# Nanobody replacements at a strand and helix surface of a DUF3575 protein

The nanobody covers the edge of a β-strand, a nearby loop and a largely hydrophobic helical patch on its target, a DUF3575 domain-containing protein from Flavobacteriaceae. Every structure and every verdict on binding here comes from computation, not measurement.

Target: MIKKMILVCVITLTFNGLSAQENIVKASGIVGNAGVQFERSLSNHFSIIGQVGISSITTTVNSNNSKSNGFGFYVEGRYYFSSNKDLMEGWHIGPYYNSFMTKDDKDLKTNISSFGLGTGYQWVFDSKVTLGIVFGGGSLNIDSDIPEIEFLEIFGFLPHLGLSLGYNF

Starting nanobody: QVQLVESGGGLVQPGGSLRLSCAASGFTIDDYYLYWVRQAPGKGPEWLSHMSPGDDSAKYTDSVKGRFTISRDNAKNTLYLQMNSLKPDDTAVYYCVALLIGITLTFYWGQGTQVTVSS

Predicted structure:
Amino acid sequence: MIKKMILVCVITLTFNGLSAQENIVKASGIVGNAGVQFERSLSNHFSIIGQVGISSITTTVNSNNSKSNGFGFYVEGRYYFSSNKDLMEGWHIGPYYNSFMTKDDKDLKTNISSFGLGTGYQWVFDSKVTLGIVFGGGSLNIDSDIPEIEFLEIFGFLPHLGLSLGYNF
Amino acid sequence: QVQLVESGGGLVQPGGSLRLSCAASGFTIDDYYLYWVRQAPGKGPEWLSHMSPGDDSAKYTDSVKGRFTISRDNAKNTLYLQMNSLKPDDTAVYYCVALLIGITLTFYWGQGTQVTVSS
């Protein structure tokens, strides 16, 4: 708890002093990452997003279940098309990088990453609650000690989907 | 208990036909990306065909296009591969694969069925 409060304070302090700046802290689920997302406006149209969370991959081979658990990191830049009222509201588009790193109970790694484009819509309500959806897709890059999972890289494409609920401040 | 079980493999003459089945239990196949993959002796795995969730259209690799047909029976929760005009180069272990993409990634791989094309 204290470490998370210190991180939030440091982020808040470093971004003070930019004009027209707002922040959103979110609970967010994206492909391979369930965690906390932070979005900060950089201008009237642009924002930057970071997310950290937990990741899980379930594999079944010959009825033998295996689970790989770990962490995910996500960054996104957003352009919001709307010229009107609220920062970080409306239709958006931008590049993203999604990365998650997992290990199973035998310390065999599975690292998956995706670089792509996303689009979606974010609502910013008068209560300062936010709701967001994002969808898109990008590359599929896999570095796994598990051959059956490594093989999936030949698909070359990883869809992107996300849902978030946040608070604007 | 999640399981994928392939069946229908065997020995067949060149030019012959086989129909592979992949019976799924513990999940609904219509919700998954579904793949047929083969591995020939001494070679890496090769993707052959797939179907997307909820979509009856199919994609094929060039080496099997026109000879192989992927299909899905949601009532029987079973994926099929109809293989026609078989060649000795089609000799391999054939696997079905199911992939669910979400907040977690779920990947099911069957045990395989041997197909041998030989005189």

Numbering runs sequentially along each chain, with no antibody scheme. The nanobody's CDR3 and framework residue W109 pair backbone to backbone with target S56, T58, T60 and N62, much like an added strand. Nanobody Y35, V37, P45 and W47 cover the helical patch at target F151, I154 and F155. Each mutant is made from and compared with the reference, the best design so far.

## 1. F107A

Predicted affinity falls with F107A. In the reference, this CDR3 phenylalanine rests against target T59, E148, I149 and L152. Alanine keeps the backbone hydrogen bonds to target T58 and T60 and adds one to T59, but the ring's packing is gone, as is a bond from nanobody Q3 to target S63. Strand pairing apparently cannot make up for the missing nonpolar bulk.

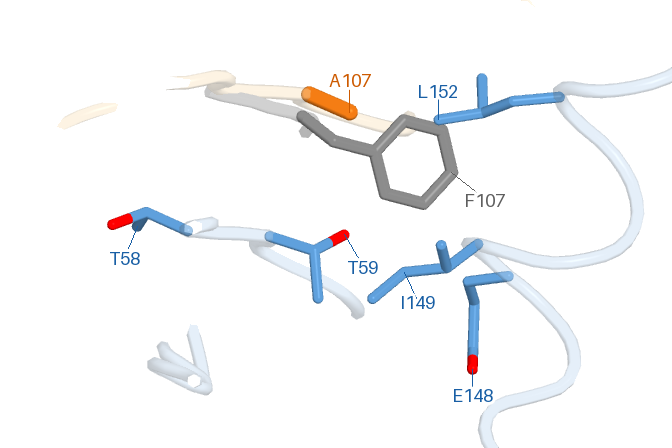
F107A, with the old side chain in gray, the new one in orange, and target T58, T59, E148, I149 and L152 in blue. Here and below, any dashes link polar atoms that lie close in one sampled model; the text goes by what most predictions agree on, which may be fewer bonds.

## 2. D30S+L99F+I103P+T104D

The combination D30S+L99F+I103P+T104D is predicted to be deleterious. In CDR3, P103 still touches target G29 and A34 but loses the backbone bond to G32, consistent with proline having no amide hydrogen. Nanobody D104 gains a hydrogen bond to target S56, F99 only grazes target L158, and CDR1 position 30 stays out of steady contact. Proline is a plausible culprit, though it is not tested alone.

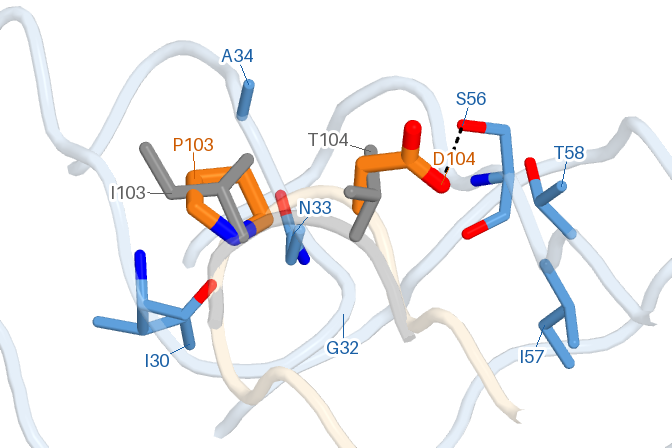
I103P and T104D near target G32, A34 and S56.

## 3. Y33I+G102S+F107D+Y108F

With Y33I+G102S+F107D+Y108F, predicted affinity decreases sharply. The mutant cannot be placed reliably on the target, so its contacts are unknown. Aspartate would put a negative charge where the ring met target E148, I149 and L152, which looks unfavorable, but the other three replacements may share the blame.

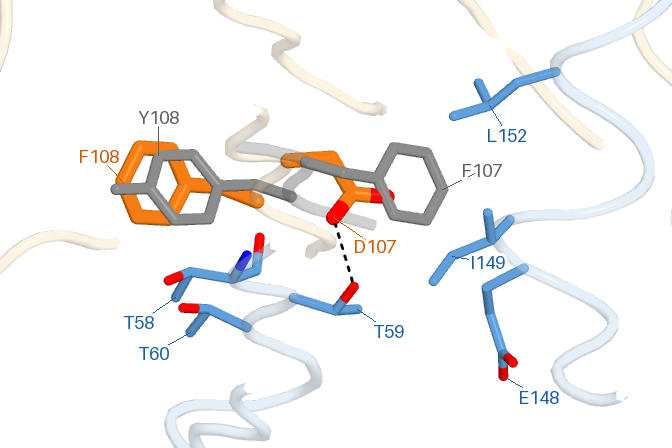
F107D and Y108F with target T58, T59, T60, E148, I149 and L152.

## 4. G102N

G102N underperforms in silico. Asparagine retains this CDR3 glycine's backbone bond to target G32, but contacts shift elsewhere. Some packing is gained, while nanobody I101 loses target L158, L105 loses target I57, and W109 loses its backbone bond to target N62. A side chain here may disturb how the whole loop sits.

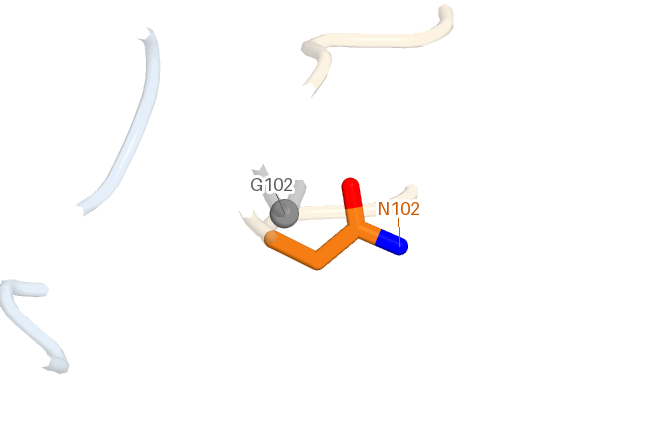
G102N, with no target residue near enough to be drawn.

## 5. L105Q

L105Q is predicted to destabilize the complex. Like leucine, glutamine at this CDR3 position pairs with target S56 and T58 and lies against target I57 and F100. Since those contacts persist, the likely cost is chemical: a polar amide is a poor match for two hydrophobic neighbors.

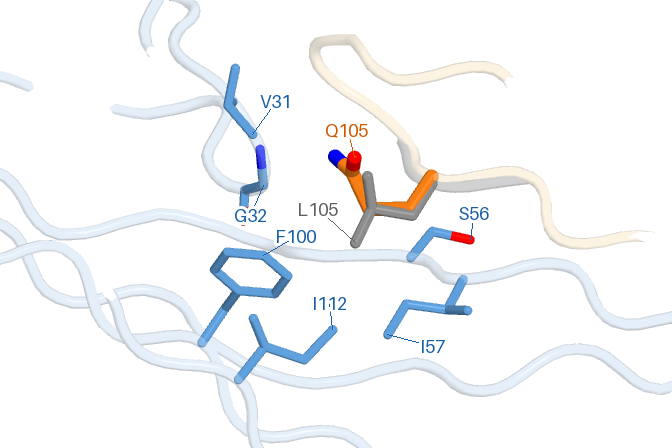
L105Q beside target V31, S56, I57, F100 and I112.

## 6. F107Y

Predicted affinity decreases with F107Y. Only a hydroxyl is added, yet no dependable bound arrangement emerges. The space that phenylalanine occupies beside target I149 and L152 may be too tight or too nonpolar for it.

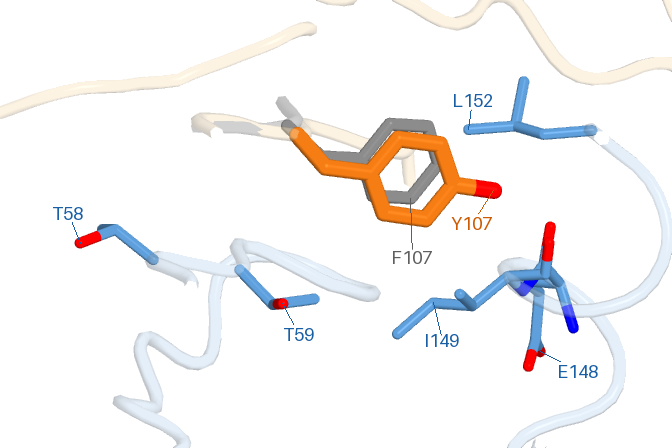
F107Y near target T59, E148, I149 and L152.

## 7. F107R

F107R is predicted to be strongly deleterious. One might hope for a salt bridge to target E148, but the modelled complex is too uncertain to support one. A long, charged side chain probably fits badly against the target's I149 and L152, which the ring used to cover.

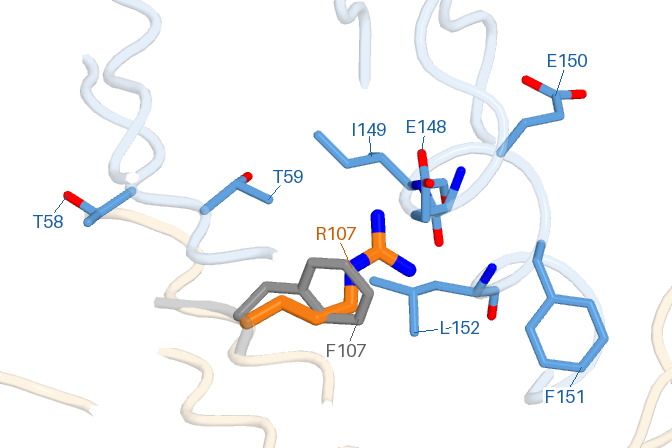
F107R, overlaid on the reference's pose, with target T58, T59 and E148 through L152.

## 8. I101L+T106P+F107L+Y108F

Predicted affinity falls steeply for I101L+T106P+F107L+Y108F. These CDR3 replacements leave no trustworthy pose to inspect. Three are fairly conservative, whereas proline lands in the middle of the segment paired with the target strand and could distort it. That remains a guess, because all four change together.

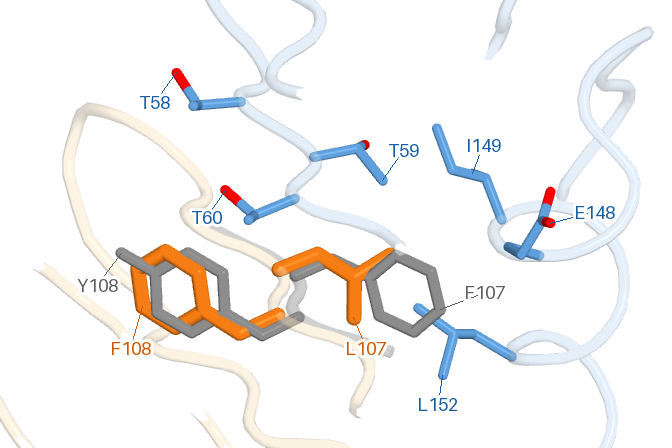
F107L and Y108F alongside target T58, T60, I149 and L152.

## 9. F107V

F107V is predicted to be neutral, and the starting design remains the reference. Valine keeps the backbone bonds to target T58 and T60 and, of the ring's packing partners, only L152. Given the alanine result, a modest hydrophobic side chain seems to suffice, perhaps helped by valine's preference for β-strands.

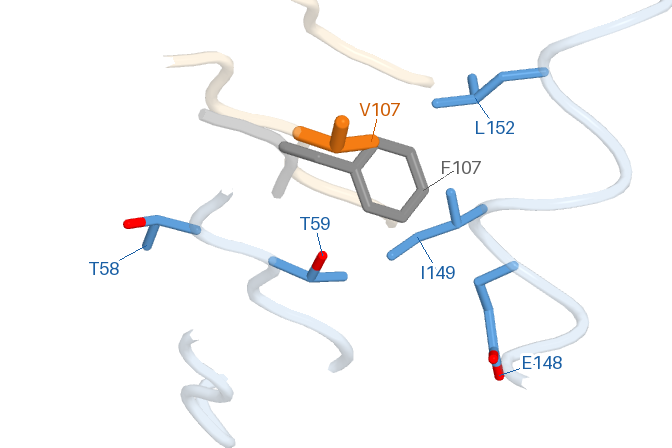
F107V with target T58, T59, E148, I149 and L152.

## 10. L105G

In silico, L105G underperforms. Glycine removes the side chain that lay against target I57 and F100, and the binding mode becomes uncertain. Lost hydrophobic contact and a more flexible strand are both reasonable explanations.

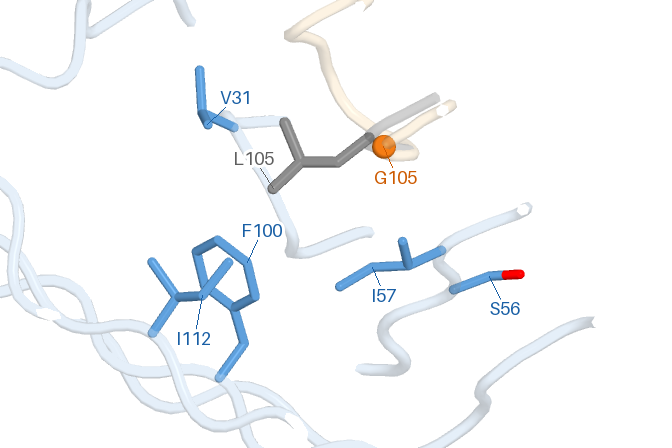
L105G near target V31, I57, F100 and I112.

## 11. G102Y

G102Y is predicted to be deleterious. The backbone bond to target G32 disappears, and the large ring merely brushes target I30, V31 and G32. Together with the asparagine result, this suggests that the loop prefers a backbone shape that glycine adopts most easily.

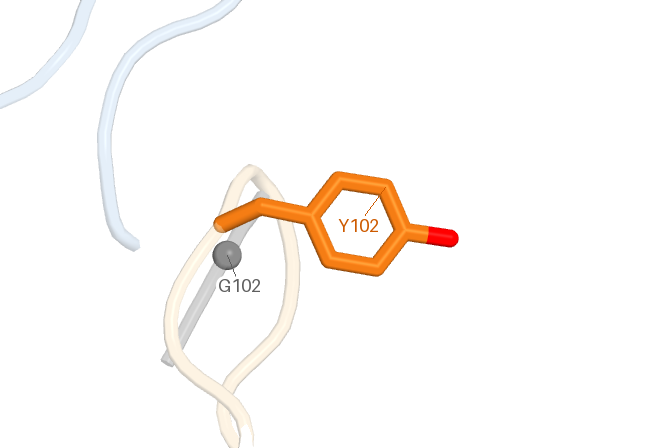
G102Y, with no target residue within drawing distance.

## 12. I101F

Predicted affinity rises with I101F, which becomes the reference. This CDR3 isoleucine touched target V31, L158 and P159; phenylalanine gives up V31 and keeps the other two. Elsewhere, nanobody F107 gains target I112 while T106 eases away from target T58. A broad ring may cover the leucine and proline surface better than a branched chain does.

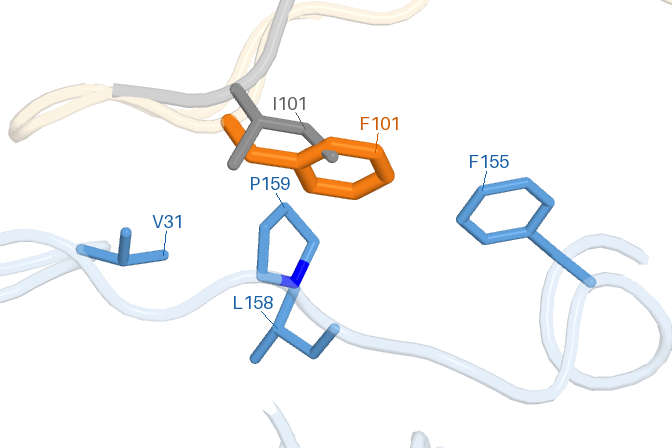
I101F among target V31, F155, L158 and P159.

## 13. Y33F

Y33F leaves predicted affinity essentially unchanged and is not kept. Neither ring at this CDR1 position makes a lasting target contact here, so the hydroxyl presumably contributes little.

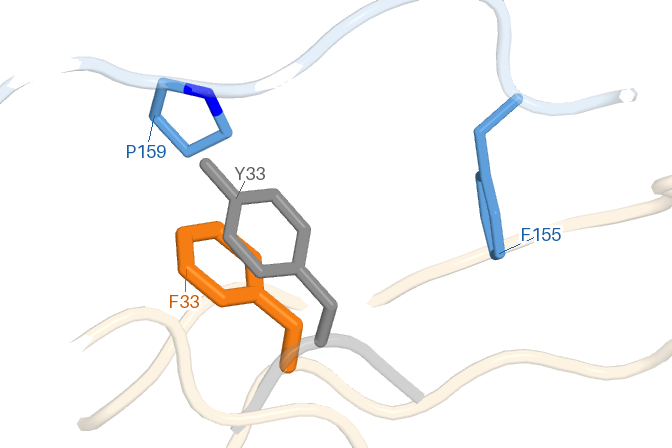
Y33F with target F155 and P159.

## 14. L105M

L105M is also predicted to be neutral, so leucine stays. Methionine preserves the strand pairing and the contacts that leucine now makes with target V31, I57 and F100, and it adds G32. Unlike the similarly sized glutamine, it is nonpolar, which probably explains why it is tolerated.

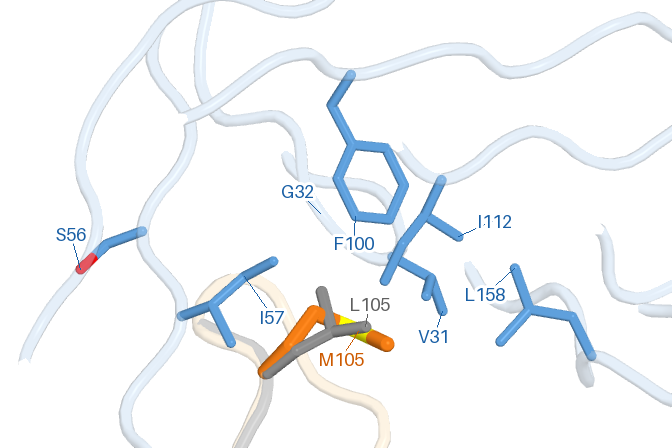
L105M beside target V31, G32, I57 and F100.

## 15. L105Y

L105Y is predicted to destabilize the complex. Tyrosine keeps target I57 and F100, loses V31, and reaches I112 and L158. Meanwhile, nanobody F107 loses target I57 and I112 and picks up T59. Positions 105 and 107 point to the same side of the strand, so the larger residue may crowd its neighbor, and its hydroxyl may suit the site poorly.

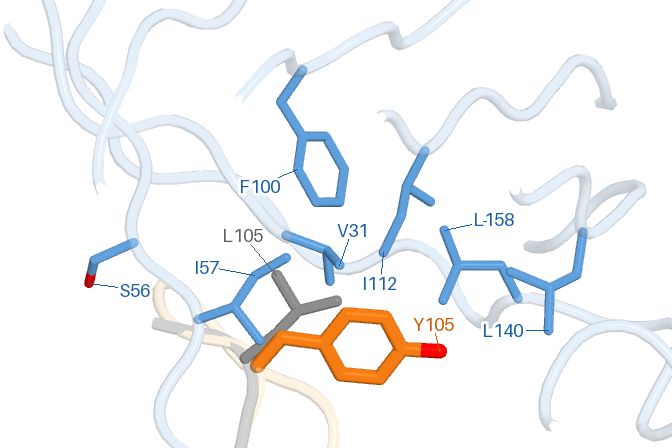
L105Y among target V31, I57, F100, I112 and L158.

## 16. T106D

T106D is predicted to be beneficial and joins I101F in the reference. Both threonine and aspartate at this CDR3 position only skim target T58, so the contacts do not explain the gain.

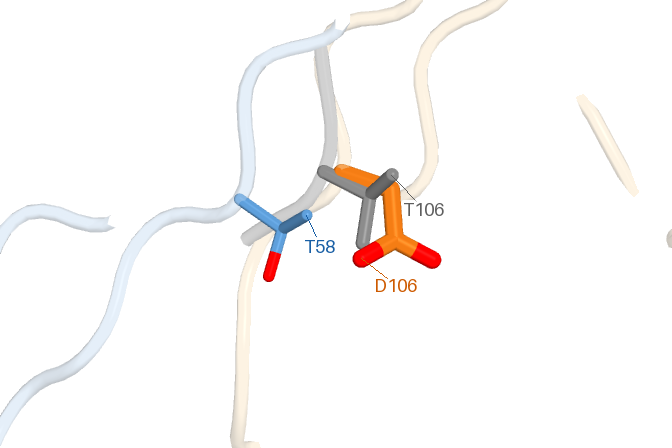
T106D next to target T58.

## 17. T28N+D30S+Y35L+T104G

Predicted affinity increases with T28N+D30S+Y35L+T104G, and all four are carried forward. In CDR1, positions 28 and 30 have no stable target contact before or after. L35 meets target F155 as tyrosine did, and CDR2 residue H50 now reaches that ring too. In CDR3, G104 gives up most of threonine's contact with target S56. The smaller leucine may let the nanobody close around F155, but no single replacement can be credited.

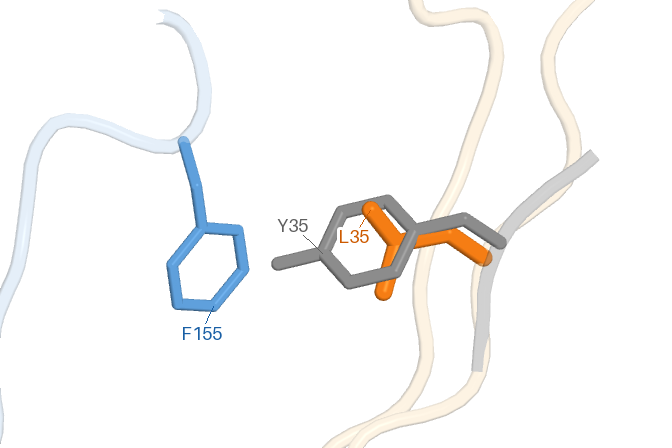
Y35L beside target F155.

## 18. L35Y+F101I+G104T+D106T

L35Y+F101I+G104T+D106T underperforms by a wide margin in silico, so the reference stands. Nanobody I101 trades target F155 for V31, and T104 regains target S56. Despite added contacts from the framework, L99 loses target L152, F107 loses target I112, and Y108 loses target T58. This mutant is the starting sequence with only T28N+D30S, which suggests that the four reverted positions together carry much of the predicted gain.

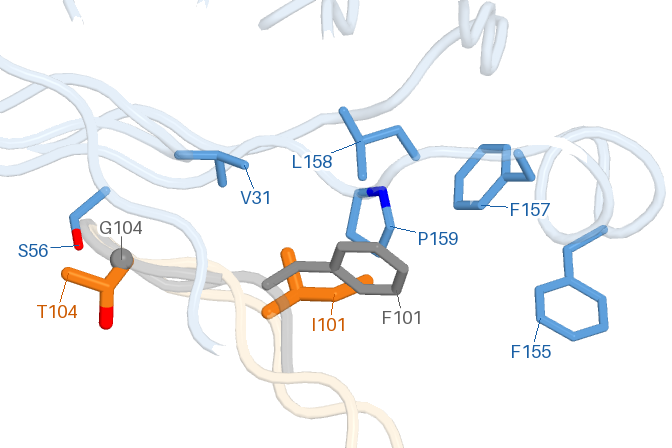
F101I and G104T with target V31, S56, F155, L158 and P159.

## The best design and what the target wants

The best design is mutant 17, carrying T28N+D30S+Y35L+I101F+T104G+T106D. Its predicted affinity is far above that of the start, and its interface is modelled with confidence.

Final nanobody: QVQLVESGGGLVQPGGSLRLSCAASGFNISDYYLLWVRQAPGKGPEWLSHMSPGDDSAKYTDSVKGRFTISRDNAKNTLYLQMNSLKPDDTAVYYCVALLFGIGLDFYWGQGTQVTVSS

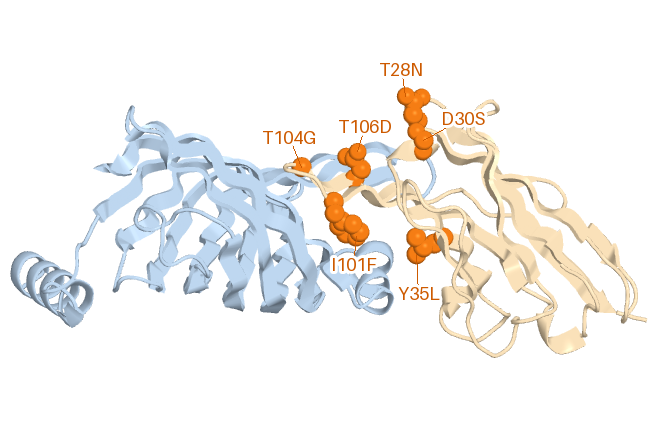
The final complex, with the target in pale blue, the nanobody in pale orange, and side chains that differ from the start as orange spheres.

The predictions favor a binder that extends the target's sheet. Nanobody positions 105, 107 and 109 make backbone bonds to target S56, T58 and T60, while 102 and 103 hold target G32. Position 105 does best with a medium nonpolar chain, leucine or methionine, against target I57 and F100. Position 107 favors phenylalanine or valine, either of which reaches target L152.

They also favor hydrophobic cover for the helical patch and its surroundings. Phenylalanine at nanobody position 101 spans target F155, L158 and P159. Nanobody Y33, L35, H50 and L99 also gather around F155, and framework V37, P45 and W109 cover target F151. Aspartate at 106 is favored for reasons that remain unclear, while L35 and G104 are supported only as part of a group.

The predictions argue against replacing the nanobody's G102, and against tiny or polar side chains, tyrosine included, at 105 or 107. Charge at 107 looks especially costly. Proline in this stretch of CDR3 is also suspect, although it appears only alongside other replacements.